Fitting a minibinder to a metal-dependent phosphohydrolase

A tryptophan sits among leucines and isoleucines on a mostly helical face of our target, a metal-dependent phosphohydrolase from the Microgenomates group. The starting design, an 84-residue minibinder, lays its first and fourth helices across that face. Every structure and outcome here is computed rather than measured, with binding judged from predicted complexes.

Target: MSKEYEVQESQLVVATREHFTRTISEGDPVHQFFPHHVRQVEKWASRILEFYPEADREVVLLAVWLHDIGHTNKANMENHEIYSEQEARVFLPTLGLPEERIDMVAHCVRTHRCKPDALPETIEAKVLAAADSASHMTDIVYIYMLNDGISKESVLDKLERDIRDTQSIPEPLQEQLIPLQTAWRELISVFPE

Starting design: SDAERRRTRRRVVKAFIKVLKLAFADYDDDINDIASEFLDAIDESDDADEAVDEFLDVLRDFREDDDISDLVDALLKLRRKLRR

Each candidate edits the current lead, initially the starting design. Residues numbered above 84 belong to the target, and lower ones to the binder unless marked otherwise.

Does binding survive Lys18Arg, Lys77Ala and Lys81Arg intact? These lysines rest on Ala183, Asn147 and Pro192, respectively.

Result: Yes, predicted binding is about the same, and the lead stays. Arg81 meets Phe191, hydrogen-bonds to the Leu146 backbone and forms a salt bridge with Glu193. Looser contacts at 18 and 77 may offset those gains.

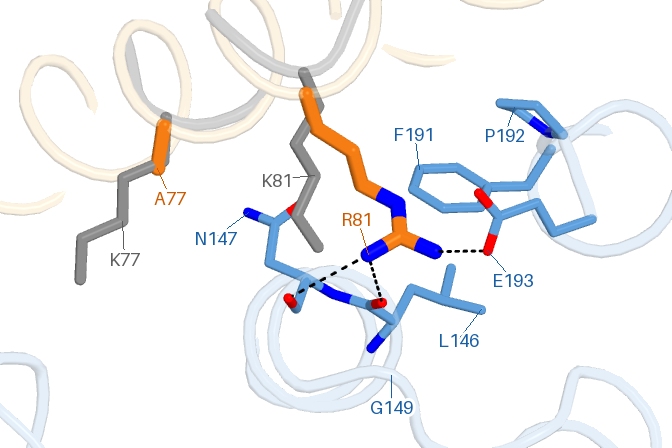
Lys81Arg and Lys77Ala near Leu146, Asn147 and Glu193, with old side chains gray, new ones orange and target residues blue. Dashes in these pictures mark polar contacts in a single prediction; only those that persist from model to model count as bonds in the text.

With Ala23Ile and Leu71Asn, is binding tightened or loosened? Ala23 lies against Thr138, while Leu71 grazes Ile140.

Result: Loosened, by the look of the model. Ile23 keeps the Thr138 contact, but Asp67 loses its hydrogen bond to target His36. Polar Asn71 may be a poor neighbor for Ile140.

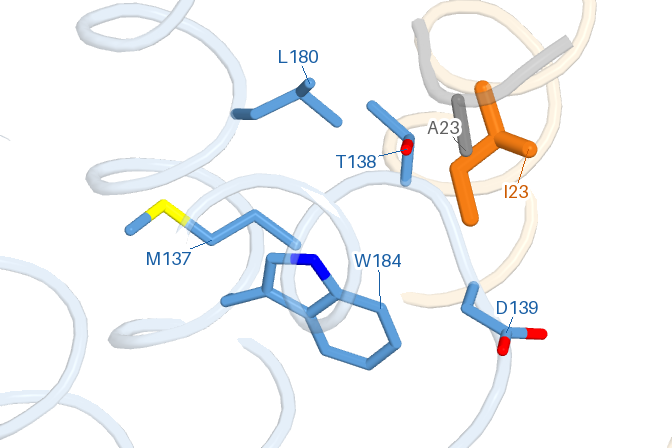
Ala23Ile beside Met137, Thr138 and Asp139.

Do Arg11Leu and Leu22Met weaken or strengthen the grip? Arg11 pairs with Glu186 and leans on Val190; Leu22 covers Pro179 and Leu180.

Result: They are predicted to weaken it. Both replacements keep the nonpolar contacts, but the salt bridge goes, and Phe16 and Val19 leave Leu187. Either loss could matter.

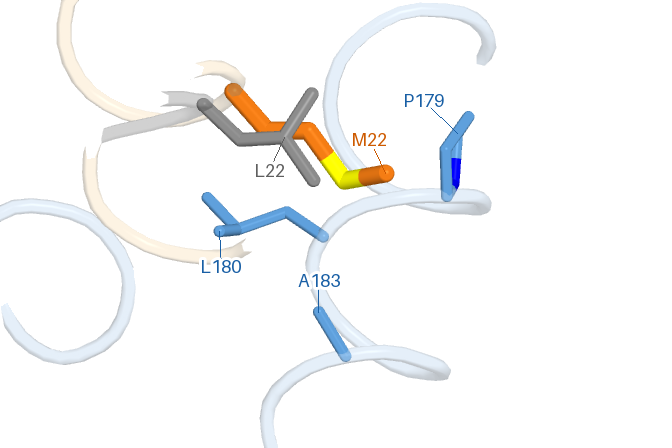
Leu22Met beside Pro179, Leu180 and Ala183.

Does a candidate with Val12Trp, Val19Tyr and Asp26Glu retain, exceed or fall short of the lead's binding? Val12 touches Val190 and Pro192; Val19 touches Ala183, Trp184 and Leu187; Asp26 pairs with target Lys43 and Arg47.

Result: It falls short in the prediction. Trp12 adds Leu187 and Phe191, and Tyr19 hydrogen-bonds to the backbone of Thr138 and Asp139, but Glu26 keeps only target Arg47. The binder shifts, suggesting that the rings need more room than the valines leave.

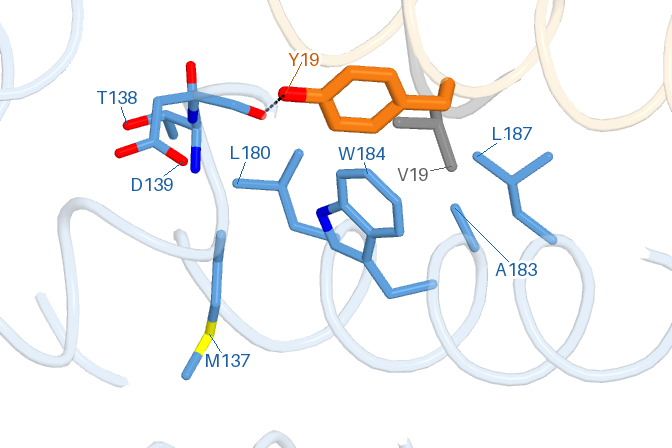
Val19Tyr among Thr138, Asp139, Leu180 and Trp184.

How do Arg11Met, Ala15Phe and Lys18Arg change affinity? Arg11 contacts Glu186 and Val190, Ala15 sits on Leu187, and Lys18 on Ala183.

Result: They lower predicted affinity sharply. Phe15 spreads over Leu180, Ala183, Trp184 and Leu187, but the binder moves, Met11 trades its partners for Leu187, and Arg18 finds no stable partner. A ring replacing a closely packed methyl group plausibly wedges the helix out of place.

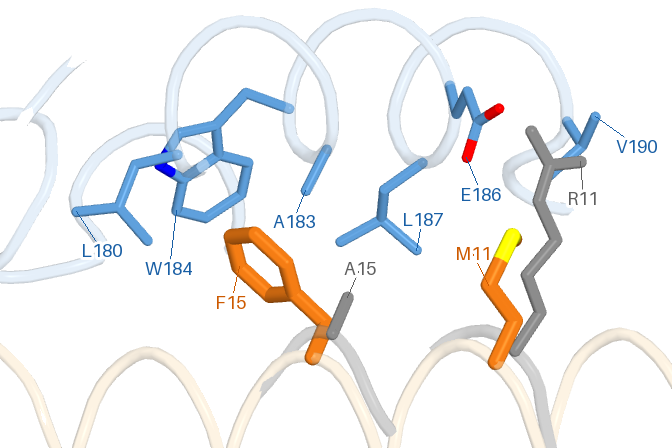
Ala15Phe and Arg11Met near Trp184, Glu186 and Leu187, with the old binder overlaid on the new pose.

Does binding survive Val12Trp, Lys18Phe and Leu78Trp? Val12 meets Val190 and Pro192, Lys18 meets Ala183, and Leu78 meets Phe191 and Pro192.

Result: No, modelled binding weakens. As the binder shifts, Trp12 lands on Glu186 and Leu187, Phe18 on Pro179 and Leu180, and Trp78 on Ile143, Leu187 and Phe191. The added bulk seems to displace existing packing, including Phe16 against Ile143.

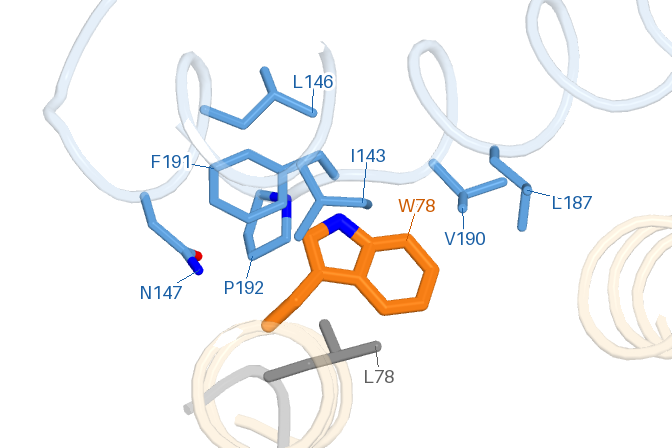
Leu78Trp among Ile143, Leu187 and Phe191.

With Arg11Lys, Val19Glu and Ala23Leu, is binding tightened or loosened? Arg11 pairs with Glu186, Val19 nestles against Ala183, Trp184 and Leu187, and Ala23 touches Thr138.

Result: Greatly loosened in the prediction, which yields no reliable placement for the binder. Contacts therefore cannot explain it, though burying the charge of Glu19 in a nonpolar patch would be costly.

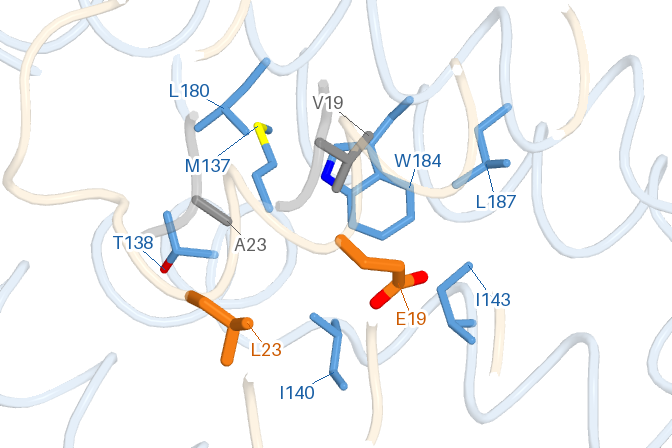
Val19Glu and Ala23Leu overlaid on the earlier pose, near Thr138, Trp184 and Leu187.

Do Val19Leu, Asp26Trp and Lys81Arg weaken or strengthen the grip? Val19 lies on Ala183, Trp184 and Leu187, Asp26 pairs with target Lys43 and Arg47, and Lys81 touches Pro192.

Result: They weaken the computed grip. Leu19 keeps the same partners, Trp26 swaps salt bridges for packing around target Trp44 and Arg47, and Arg81 reaches Leu146 and Phe191. Arg81 has been tolerated before, so suspicion falls on the larger side chains at 19 and 26.

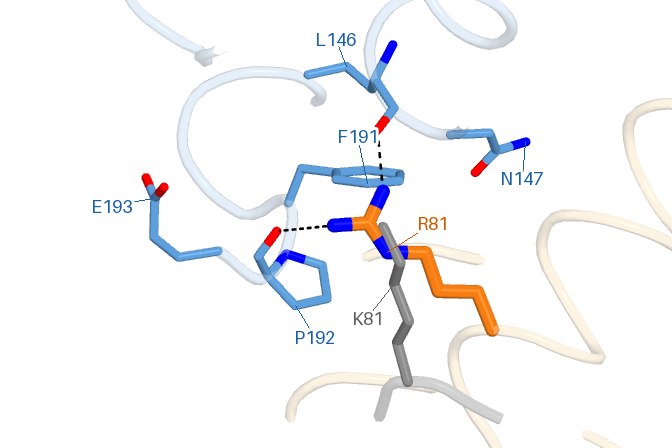
Lys81Arg near Leu146, Phe191 and Pro192.

Does a candidate with Val12Asn, Lys18Gln and Leu71Met retain, exceed or fall short of the lead's binding? Val12 contacts Val190 and Pro192, Lys18 contacts Ala183, and Leu71 brushes Ile140.

Result: Predicted binding falls short. Gln18 stays on Ala183 and Met71 settles against target His36 and Ile140, but Asn12 loses Pro192. An amide probably suits this greasy spot less well than valine.

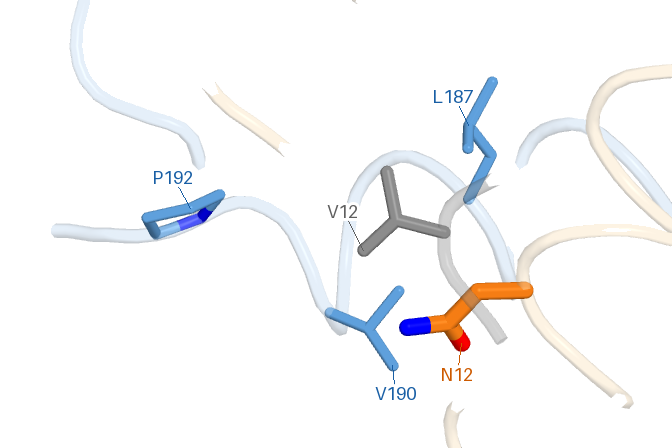
Val12Asn beside Leu187, Val190 and Pro192.

How do Phe16Tyr, Lys77Ala and Lys81Arg change affinity? Phe16 sits on Ile143 and Leu187, Lys77 on Asn147, and Lys81 on Pro192.

Result: They raise predicted affinity, and all three carry forward into a new lead. Tyr16 keeps its partners and adds Trp184, Ala77 hardly reaches Asn147, and Arg81 lies along Asn147 and Phe191. The edits at 77 and 81 gave no gain alongside Lys18Arg, so Tyr16 is the likeliest contributor, although it is never tested alone.

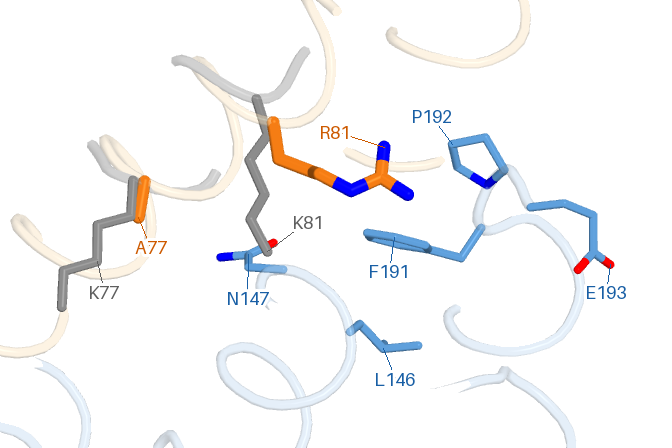
Lys81Arg and Lys77Ala near Asn147 and Phe191, with the old binder overlaid on the new pose.

Does binding survive Val12Ile, Lys18Leu and Leu78Phe? In the current lead, Val12 touches Val190 and Phe191, Lys18 skims Glu186, and Leu78 meets Ile143, Asn147 and Phe191.

Result: No, predicted binding drops steeply. Ile12 loses Phe191, Leu18 moves to Pro179, and Phe78 meets Ile143, Leu146 and Phe191. The binder shifts and Tyr16 leaves Ile143, which suggests crowding around Phe191.

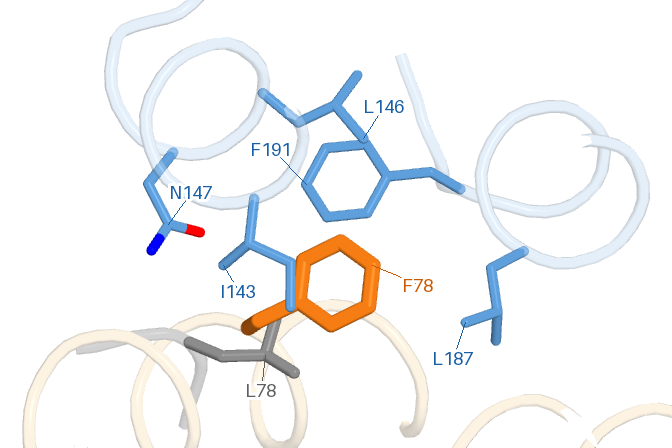
Leu78Phe among Ile143, Leu146 and Phe191.

With Ala23Ile and Asp66Pro, is binding tightened or loosened? Ala23 rests on Thr138, and Asp66 only brushes target Arg39.

Result: Tightened, according to the model, and both edits join the current lead. Ile23 stays on Thr138, while Pro66 now presses against target Arg39. Proline may also steady the backbone. Ile23 earlier appeared in a weaker candidate with Asn71, so its own contribution is uncertain.

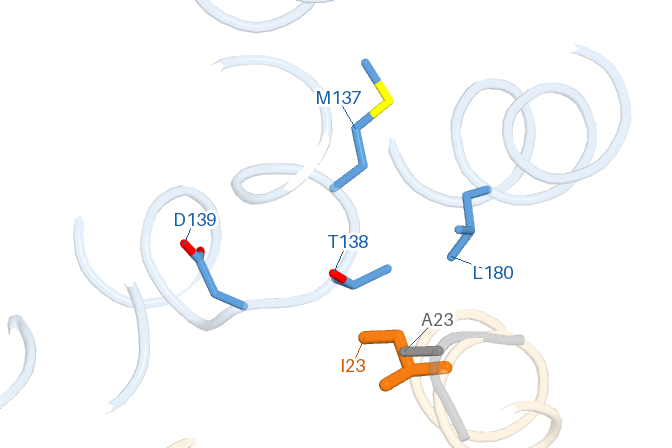
Ala23Ile near Thr138, Asp139 and Leu180.

Do Arg11Ala, Asp67Asn and Arg84Gly weaken or strengthen the grip? Arg11 now leans on Val190; Asp67 engages target His36, Arg39 and Gln40; Arg84 grazes Asn147.

Result: Neither, the predicted grip is essentially unchanged, and the lead stays. Ala11 still touches Val190, Asn67 keeps a hydrogen bond to target Arg39, and Gly84 has no lasting contact. These charges appear dispensable here.

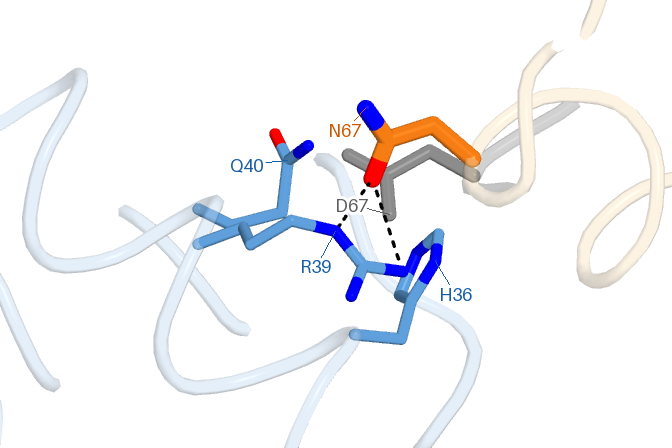
Asp67Asn beside target His36, Arg39 and Gln40.

Does a candidate with Val19Ile and Leu71Val retain, exceed or fall short of the lead's binding? Val19 touches Ala183 and Trp184, while Leu71 now sits against target His36 and Ile140.

Result: It falls short in the model. Ile19 adds Leu187, but shorter Val71 scarcely reaches its partners, and Tyr27 and Asp67 lose their hydrogen bonds to target Gln40. Even small changes in size seem to disturb this fit.

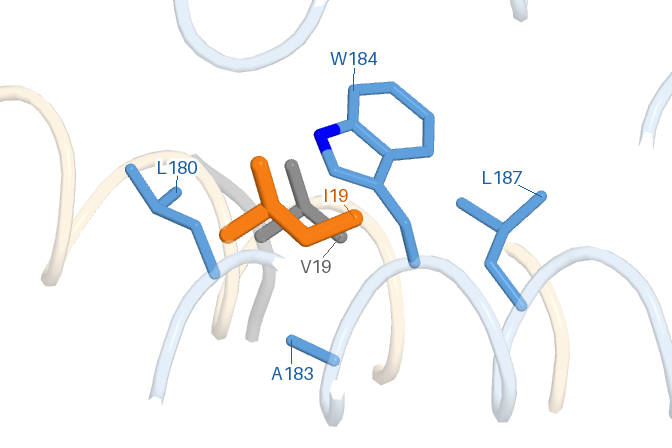
Val19Ile among Ala183, Trp184 and Leu187.

How do Leu22Val, Asp26Gly and Ala77Ser change affinity? Leu22 covers Pro179 and Leu180, Asp26 pairs with target Arg47, and Ala77 skims Asn147.

Result: They probably leave predicted affinity unchanged, and the lead stays. Val22 keeps its partners, Gly26 gives up the salt bridge, and Ser77 hydrogen-bonds to Asn147. Either the gain offsets the loss or neither matters much.

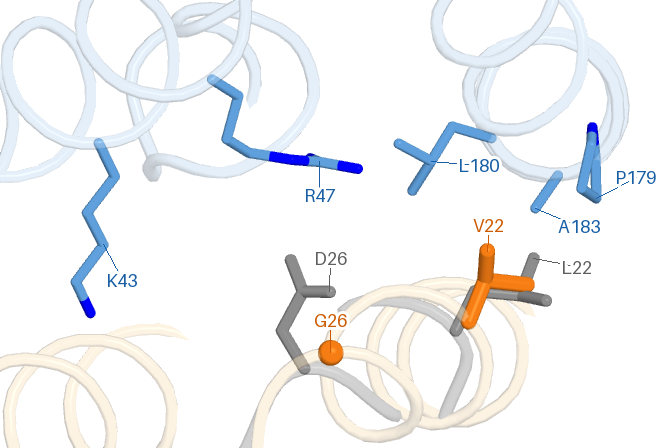
Leu22Val and Asp26Gly near Pro179, Leu180 and target Arg47.

Does binding survive Asp67Tyr and Leu78Phe? Asp67 engages target His36, Arg39 and Gln40, and Leu78 lies on Ile143 and Phe191.

Result: No, computed binding weakens. Tyr67 hydrogen-bonds to Asp139 but abandons target Arg39 and Gln40, while Phe78 loses Ile143. Both rings may be too bulky for their places.

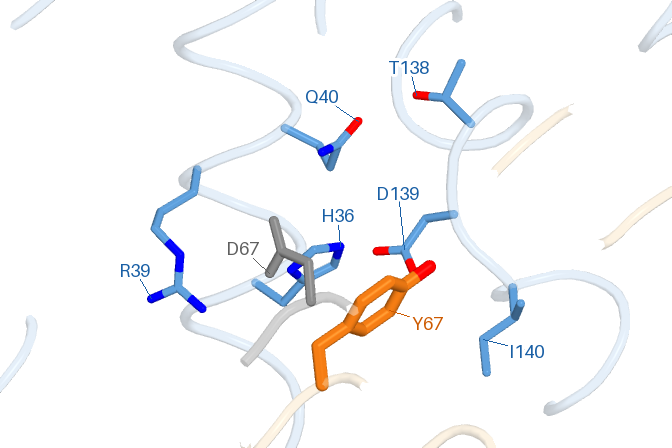
Asp67Tyr near target His36, Arg39 and Asp139.

The best design overall carries Phe16Tyr, Ala23Ile, Asp66Pro, Lys77Ala and Lys81Arg. It is predicted to bind far better than the start, with a confidently modelled interface.

Final design: SDAERRRTRRRVVKAYIKVLKLIFADYDDDINDIASEFLDAIDESDDADEAVDEFLDVLRDFREDPDISDLVDALLALRRRLRR

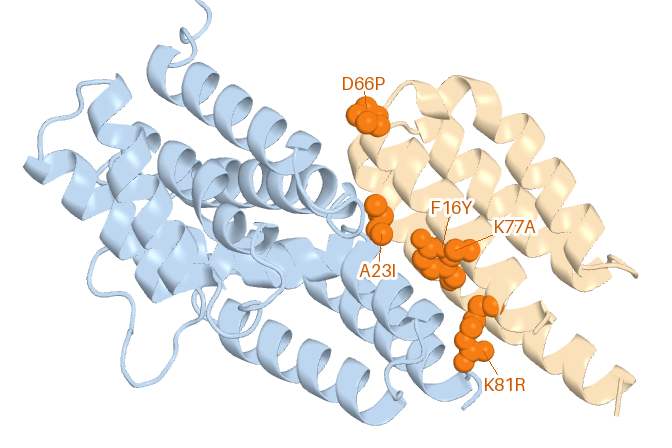
The final complex, with the target pale blue, the binder pale orange and changed side chains as orange spheres.

The predictions favor a close, mostly nonpolar fit over target Ile143, Trp184, Leu187, Val190 and Phe191, though grouped edits make each preference an inference. On the binder's first helix, that means valines at 12 and 19, a small alanine at 15 and an aromatic at 16, with tyrosine reaching Trp184. Leucine or valine at 22 covers Pro179 and Leu180, and isoleucine at 23 fits against Thr138.

On the fourth helix, they favor leucines at 71 and 78, proline at 66 against target Arg39, and a compact polar residue at 67. Arginine at 81 fits along Asn147 and Phe191, while positions 11, 26, 77 and 84 tolerate small side chains in the improved design. Avoid polar or charged groups at 12, 19 and 71, and large rings at 12, 15, 19 and 78, where extra contacts repeatedly come with a displaced binder and weaker predicted binding.